# Shaping a nanobody against a Flavobacteriaceae HPt domain

The surface this nanobody covers is almost entirely helical. It belongs to an HPt domain-containing protein from Flavobacteriaceae, and it presents a tryptophan and several leucines among charged side chains, most of them acidic.

Target sequence: MDVVPNLDYICQLSQGDKSFIHEILQVIKKELPLEIWTYNLHLAEEDFVMAAEDVHKLKHKISILGMEKGYHLAVDHEENLIKGNVSLKLDFDEILELMLCFIEKT

Starting nanobody (VHH): EVQLVESGGGLVQPGGSLTLSCAASGFTFSRYDMAWYRQAPGKKRELVAGVTSSGIPAYMDSVKGRFTISRDNAKNSVYLQMNSLRAEDTAVYYCAAFKFVLRNPGYWGQGTLVTVSS

Computed backbone of the complex, before any changes:
């Protein structure tokens, strides 16, 4: 529910309009892998300022996919990265994996 | 031992084409996302294109329509077909492999140089 991706928020925004839902999903399918792979680069280079910017973008997609607990974790991870703290990296990576799997099947 | 070995770089004129290859070993290739990055002289490394473990490609806007990424899980290889090359494509190109739920920064190759010059 809060941890699992879902279409509840998108459906509320679209009032059930399947064409609008489809358009939002197509944008996410295109952008999400690129944002993740950019984030991976910045982490590998220990560019934590840029990694925090990547998390900032990714948390909006987390919110759109209805993952409220994931959004709060993303906020904390962004703040931690600005301080050079990667303690939430593995938890955040799990959120990203769930999003990718969901988008590929939807 | 994990290895990612890029090849296929070289000198090409503007408008030309090159195919880069990346041969992978030492890990379960089919479970990893594969991506190409590049670093031009004096610039930070940037993402070019990637392909998910399930075979879905994605491209940065700067190369969309000109570059094609593909993977061959039977050969443990990922390819980057580069067409309509421009001077700004001049860079060292790096192959990388990522898998979520891993406690490491991913795997990286050593790079192959592409020079686009008349």
């Amino acid at each position: 529910m809060d941890v699992v991706p879902n279409l509840d928020y998108i459906c509320q925004l679209s009032q059930g309009d399947k064409s609008f839902i489809h358009e939002i999903l197509q944008v996410i399918k295109k952008e999400l892998p690129l944002e993740i792979w950019t984030y991976n680069l910045h982490l590998a280079e220990e560019d934590f300022v840029m990694a925090a910017e990547d998390v900032h973008k990714l948390k909006h997609k987390i919110s759109i996919l209805g993952m409220e607990k994931g959004y709060h974790l993303a906020v904390d991870h962004e703040e931690n990265l600005i301080k050079g703290n990667v303690s939430l990296k593995l938890d955040f990576d799990e959120i990203l994996e769930l999003m990718l799997c969901f988008i590929e099947k939807t | 031992e994990v290895q990612l070995v890029e090849s296929g770089g070289g000198l090409v004129q503007p408008g030309g084409s090159l195919t880069l290859s990346c041969a992978a070993s030492g890990f379960t290739f089919s479970r990893y996302d594969m991506a190409w990055y590049r670093q031009a002289p004096g610039k930070k490394r940037e993402l070019v294109a990637g392909v998910t473990s399930s075979g879905i490609p994605a491209y940065m806007d700067s190369v969309k329509g000109r570059f094609t990424i593909s993977r061959d899980n039977a050969k443990n290889s990922v390819y980057l077909q580069m067409n309509s090359l421009r001077a700004e494509d001049t860079a060292v190109y790096y192959c990388a492999a990522f898998k979520f739920v891993l406690r490491n920064p991913g795997y990286w190759g050593q790079g192959t140089l592409v020079t686009v010059s008349s």

Every structure and every verdict on binding here comes from computation, with no experimental measurement behind it. Residues are numbered sequentially along each chain, not by an antibody scheme. Each design is made from the current lead, the best so far, and compared with it. Edits always refer to the binder, whose variable loops are CDR1, CDR2 and CDR3.

## Design 1: F100R/N104Q

In CDR3, Phe100 becomes arginine and Asn104 glutamine. The phenyl ring rests on target Ile36, Leu96, Glu97 and Leu100, while Asn104 has no lasting partner.

The modelled interaction gets much stronger, and this becomes the current lead. Arg100 forms salt bridges with target Glu97 and Glu104 and still touches target Leu100. Gln104 stays unengaged, so charge pairing is the likelier explanation, though neither edit is tested alone.

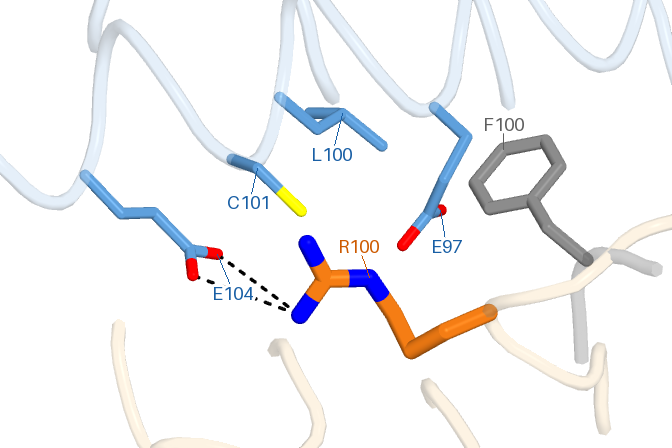
F100R beside target Glu97, Leu100 and Glu104, with the old side chain gray, the new one orange and target residues blue. Dashes in these pictures mark polar contacts in a single prediction; the discussion ignores those that don't recur across predictions.

## Design 2: Y59F/R100N

Tyr59 in CDR2, which grazes target Leu34, becomes phenylalanine, and the salt-bridging Arg100 becomes asparagine.

This design underperforms badly in silico, with no reliable placement on the target. Short, neutral asparagine cannot reproduce the salt bridges and probably offers little packing in exchange.

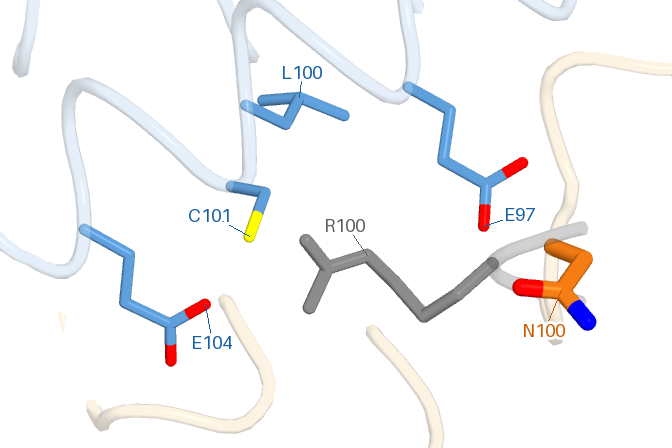
R100N with target Glu97, Leu100 and Glu104.

## Design 3: G50Y/T52V

Tyrosine replaces Gly50 and valine replaces Thr52, both in CDR2. The glycine just reaches target Trp37, and the threonine lies against it.

The modelled interface deteriorates sharply, leaving the pose uncertain. There may be too little room for a ring at position 50, and losing the threonine hydroxyl could also matter.

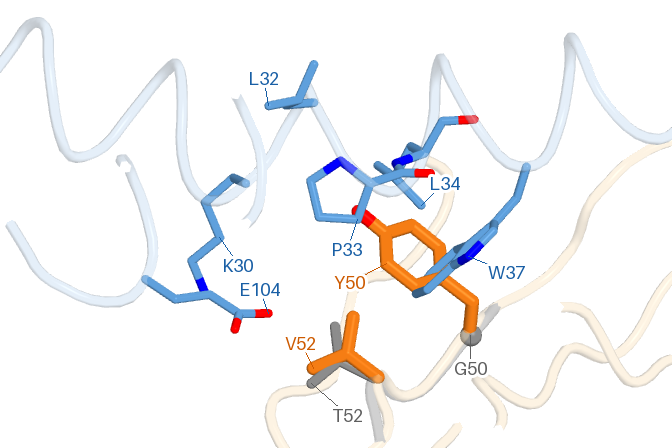
G50Y/T52V near target Pro33, Leu34 and Trp37.

## Design 4: V51I/F98L

Val51 in CDR2, in marginal contact with target Trp37, becomes isoleucine. Phe98 in CDR3, which leans on target Asn40, becomes leucine.

The result is expected to be a weaker binder. Leu98 meets target Trp37 instead of Asn40, while binder Lys99 gains a salt bridge to target Asp93 but approaches the like-charged target Lys89. These mixed changes do not single out a cause.

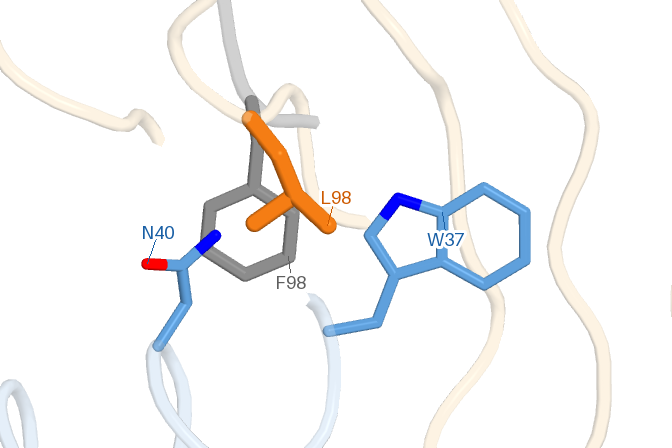
F98L with target Trp37 and Asn40.

## Design 5: I56Y/A58F

Two CDR2 residues turn aromatic: Ile56, which brushes target Glu104, and Ala58, which sits against target Leu34.

The modelled interaction gets much weaker, and no trustworthy pose emerges. Added bulk may keep this part of the nanobody from lying close to the helices.

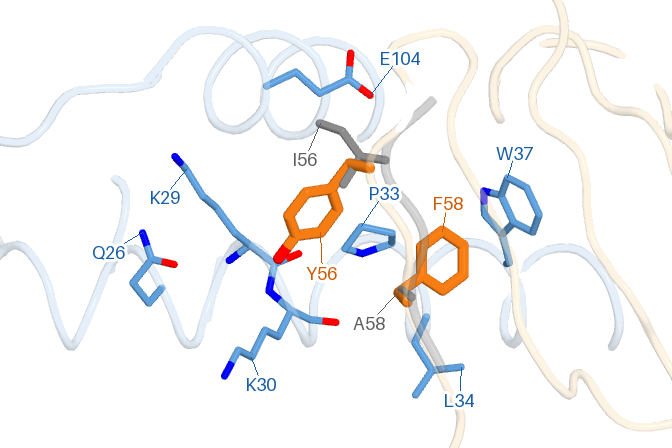
I56Y/A58F near target Leu34, Trp37 and Glu104.

## Design 6: R100L/V101G

Leucine replaces Arg100, the partner of target Glu97 and Glu104. Its neighbour Val101, only lightly touching target Glu97, becomes glycine.

This design outperforms the current lead in silico and takes its place. Binder Leu100 lies against target Asp93, Leu96 and Glu97, and the Gly101 backbone hydrogen-bonds to that aspartate. Binder Pro105 gains contact with target Leu43 and Ala44, while binder Leu102 loses its packing against target Asp93. Glycine's flexibility may let the loop settle well enough to offset the lost salt bridges.

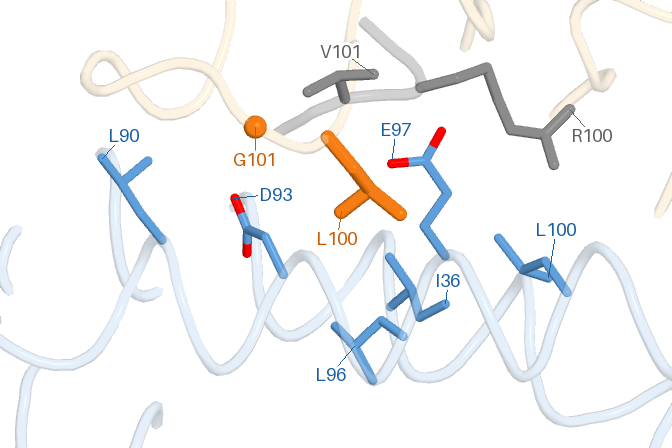
R100L/V101G with target Asp93, Leu96 and Glu97.

## Design 7: A58D/L100F

Ala58, now against target Leu34 and Trp37, becomes aspartate. Binder Leu100, resting on target Asp93, Leu96 and Glu97, returns to phenylalanine.

A far weaker binder is expected, and its position on the target is unresolved. Aspartate is the likelier culprit, since burying a charge against nonpolar side chains strips away its water without compensation.

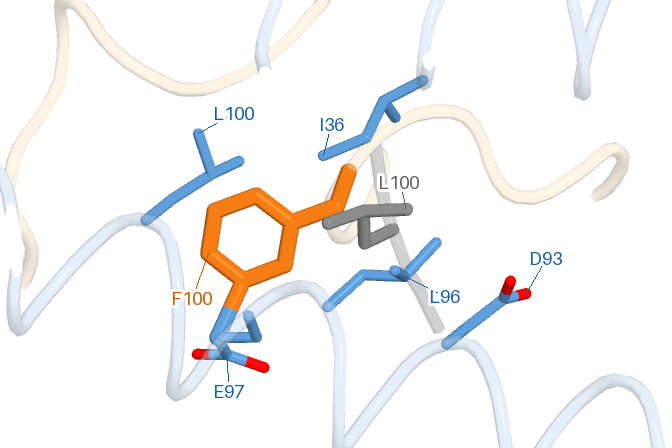
L100F among target Ile36, Asp93, Leu96 and Glu97.

## Design 8: D33S/F98L/R103L

Asp33 in CDR1, which touches and hydrogen-bonds to target Trp37, becomes serine. Leucines replace Phe98, on target Asn40, and Arg103, on target Leu90.

The modelled interface improves, and all three edits carry forward. Ser33 keeps contact with target Trp37 without the hydrogen bond, Leu98 reaches both that tryptophan and target Asn40, and Leu103 stays on target Leu90. Binder Tyr37 also closes against the tryptophan.

Better nonpolar packing is a plausible reason. F98L also appears in the underperforming design 4, so the accompanying residues seem to matter.

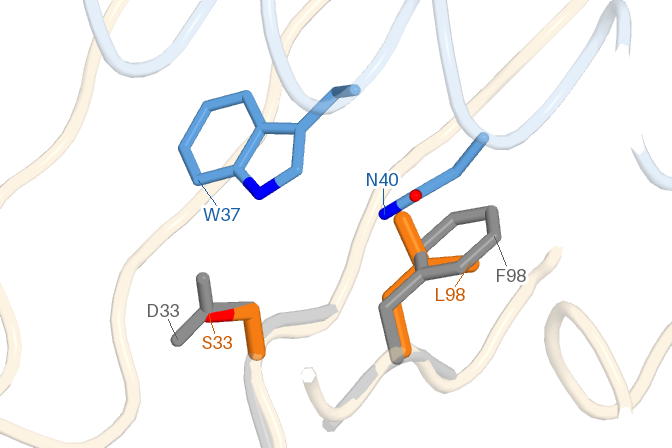
D33S and F98L beside target Trp37 and Asn40.

## Design 9: S54V/I56N/G101S

Ser54, hydrogen-bonded to target Glu104, becomes valine, and Ile56, lying along the same glutamate, becomes asparagine. Serine replaces Gly101, whose backbone bonds to target Asp93.

In silico, this combination underperforms by a wide margin. Those hydrogen bonds disappear, Asn56 finds no steady partner, and packing around target Trp37 and Asn40 thins. Binder Thr52 gains contact with target Pro33, apparently too little to make up for loosening both loops.

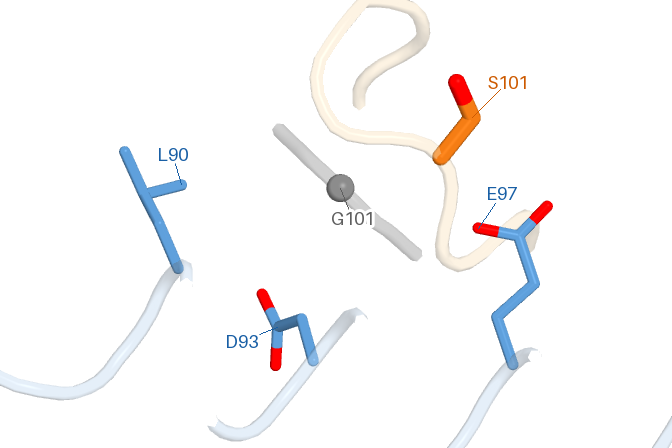
G101S near target Leu90, Asp93 and Glu97.

## Design 10: I56L/L100Q

Ile56, against target Glu104, becomes leucine. Glutamine replaces binder Leu100, which contacts target Ile36, Asp93, Leu96 and Glu97.

The modelled interaction weakens greatly. Leu56 makes only glancing contacts. Gln100 hydrogen-bonds to target Asn40 but keeps only Glu97 of the old partners. Binder Thr52 gains a hydrogen bond to target Glu104, yet packing at target Trp37 declines. The new polar bonds seem a poor trade for nonpolar contact.

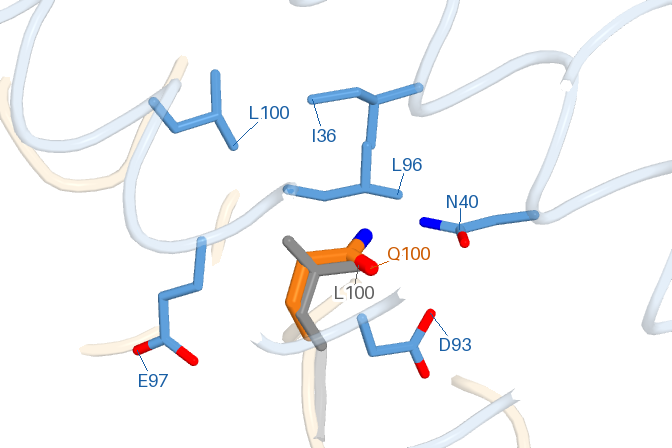
L100Q with target Ile36, Asn40, Leu96 and Glu97.

## Design 11: T52D/I56P

In CDR2, aspartate replaces Thr52, on target Trp37, and proline replaces Ile56, on target Glu104.

This is expected to be a much weaker binder, with no dependable pose. A charge beside the tryptophan may be costly, and proline's constrained backbone could distort the loop.

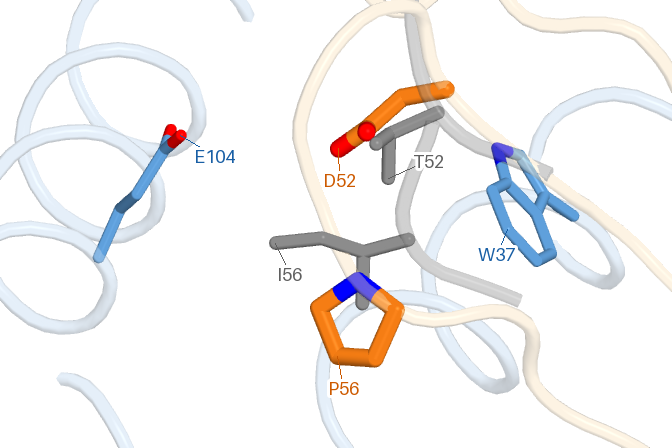
T52D/I56P near target Trp37 and Glu104.

## Design 12: S54T/L100F

Ser54, the hydrogen-bond partner of target Glu104, becomes threonine. Binder Leu100, on the patch around target Ile36 and Leu96, becomes phenylalanine.

The modelled interaction is essentially unchanged, so the current lead stays. Thr54 preserves the hydrogen bond, and Phe100 keeps leucine's contacts while adding target Leu100. Both edits conserve the local chemistry, and the tolerance for phenylalanine here points further toward A58D as the problem in design 7.

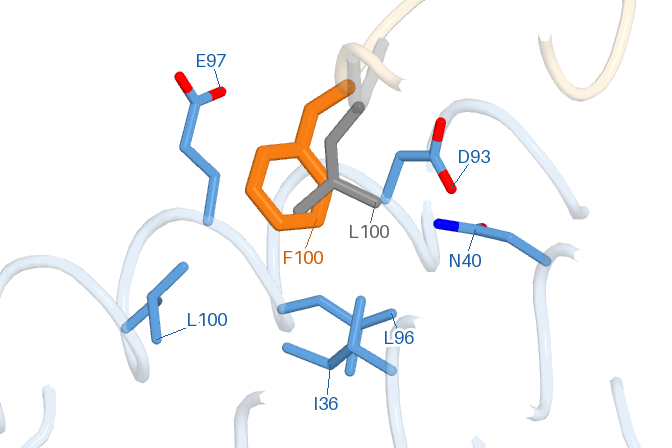
L100F with target Ile36, Leu96, Glu97 and Leu100.

## Design 13: G50Y/L98I/L103V

Gly50, at the edge of target Trp37, becomes tyrosine. Leu98, on target Trp37 and Asn40, becomes isoleucine, and Leu103, on target Leu90, becomes valine.

The modelled interface deteriorates severely, and the nanobody shifts. Tyr50 engages the target from Lys29 to Trp37, Ile98 loses target Asn40, and Val103 moves to target Ile36, Leu96 and Glu97. Binder Tyr37 and Thr52 both let go of the tryptophan. The new ring may win its contacts by displacing more useful ones.

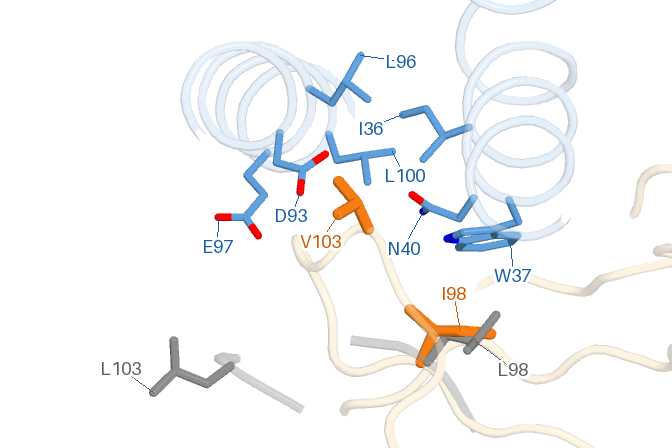
L98I and L103V near target Ile36, Trp37, Asn40 and Leu96.

## Design 14: A58D/L98H

Aspartate replaces Ala58 and histidine replaces Leu98. Both old residues touch target Trp37, and they also meet target Leu34 and Asn40, respectively.

The design heavily underperforms in silico and cannot be placed with confidence. Making both of these neighbours more polar probably suits the tryptophan poorly.

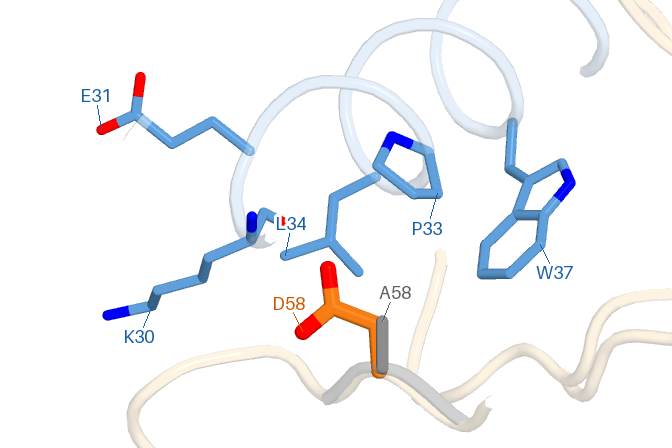
A58D beside target Lys30, Leu34 and Trp37.

## Design 15: L98Y/L100Y

Tyrosines replace binder Leu98, on target Trp37 and Asn40, and binder Leu100, on the patch around target Leu96.

Predicted binding is far weaker, with no settled pose. Phenylalanine is accommodated at each position in other designs, so the trouble may lie in the added hydroxyls or in fitting both rings into this version of CDR3.

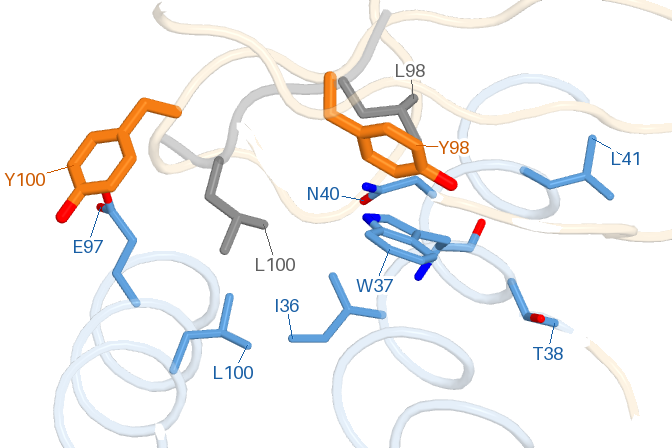
L98Y/L100Y near target Ile36, Trp37, Asn40 and Glu97.

## Design 16: A58D/L103R

Ala58, against target Leu34 and Trp37, becomes aspartate, while Leu103, against target Leu90, reverts to arginine.

The modelled interaction gets far weaker, and the arrangement of the complex is uncertain. Earlier leads carry Arg103, whereas every design with Asp58 fares poorly, so suspicion falls mainly on the aspartate.

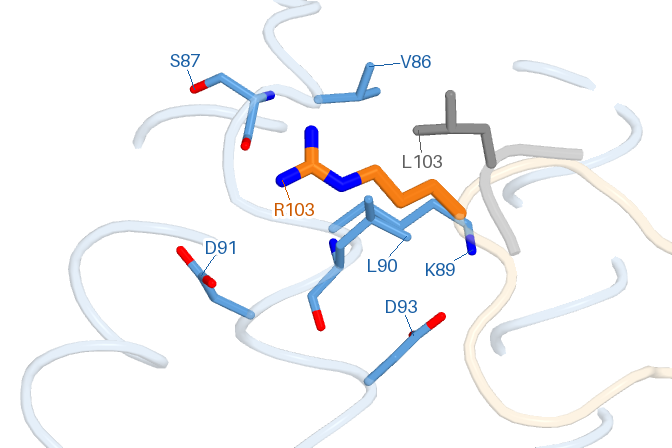
L103R with target Lys89, Leu90 and Asp93.

## Design 17: V51D/T52L

Val51, which skims target Trp37, becomes aspartate. Thr52, in fuller contact with that ring, becomes leucine.

A large deterioration of the modelled interface follows, leaving no reliable contacts to inspect. Position 51 typically faces a nanobody's core, so a charge there could unsettle CDR2, and leucine might crowd the tryptophan.

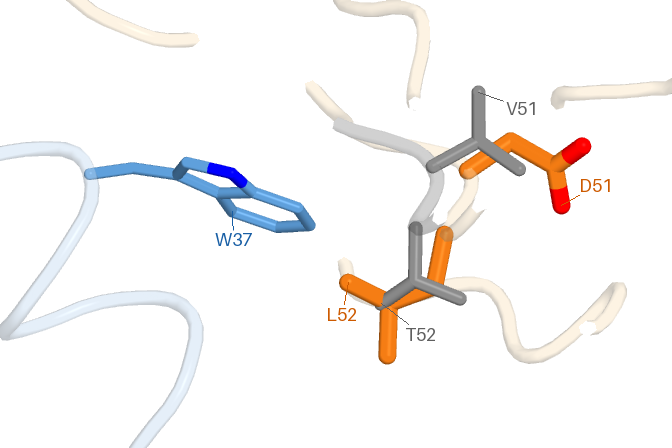
V51D/T52L beside target Trp37.

## Design 18: S33H/T52F/S54D

Ser33 and Thr52, both on target Trp37, become histidine and phenylalanine. Ser54, bonded to target Glu104, becomes aspartate.

The design is expected to bind much more weakly. Both new rings touch the tryptophan, and Phe52 reaches target Pro33, but Asp54 has no stable contact. Binder Ile56 loses target Glu104, and binder Ala58 loses the tryptophan. Repulsion between the acidic side chains, along with extra bulk, may push CDR2 away.

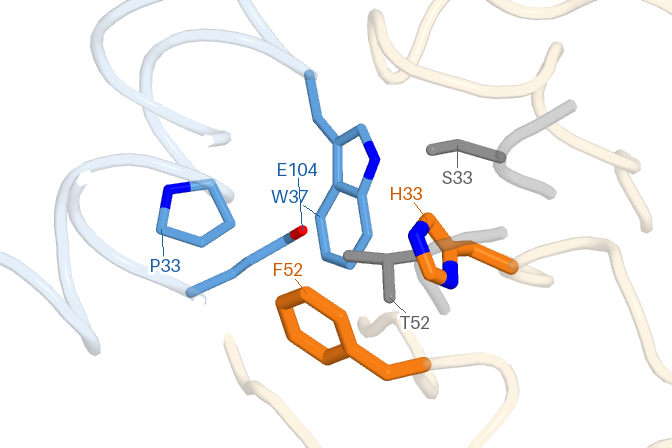
S33H and T52F with target Pro33, Trp37 and Glu104.

## The final design: D33S/F98L/F100L/V101G/R103L/N104Q

Design 8 is the best of the series, building on designs 1 and 6. It far outperforms the starting nanobody in silico, and its interface is predicted with confidence.

Final sequence: EVQLVESGGGLVQPGGSLTLSCAASGFTFSRYSMAWYRQAPGKKRELVAGVTSSGIPAYMDSVKGRFTISRDNAKNSVYLQMNSLRAEDTAVYYCAALKLGLLQPGYWGQGTLVTVSS

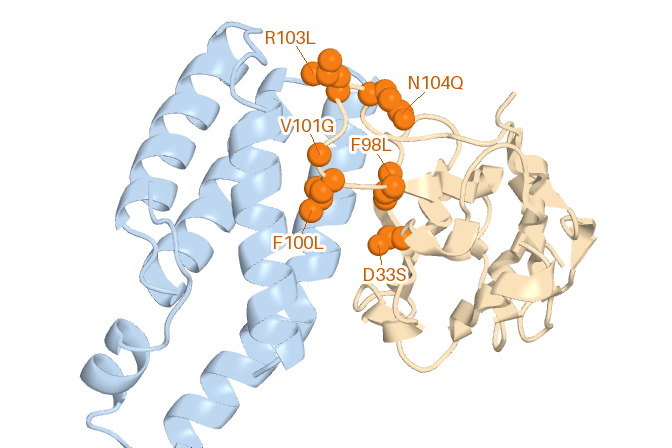
The whole final complex, with the target pale blue, the binder pale orange and side chains that differ from the start as orange spheres.

## What this target wants from a binder

The predictions favor a close fit around target Trp37, supplied by binder Ser33, Tyr37, Leu47, Thr52, Ala58 and Leu98, with glycine at position 50 leaving room. The framework contributes substantially: binder Tyr37 hydrogen-bonds to the tryptophan's backbone, Trp108 covers target Leu41 and Ala44, and Lys44, Arg45 and Asp61 pair with target Asp47, Glu45 and Lys30, respectively.

In CDR3, they favor leucine at 98 and 103, and leucine or phenylalanine at 100 beside a glycine whose backbone reaches target Asp93. Arginine at 100 offers a salt-bridging alternative in an earlier lead. In CDR2, serine or threonine at 54 and isoleucine at 56 suit target Glu104.

The predictions disfavor aspartate at binder positions 51, 52, 54 and 58, aromatic bulk at 50, 52, 56 and 58, and asparagine, glutamine or tyrosine at 100. Because every design combines edits, these are patterns across the series rather than isolated effects.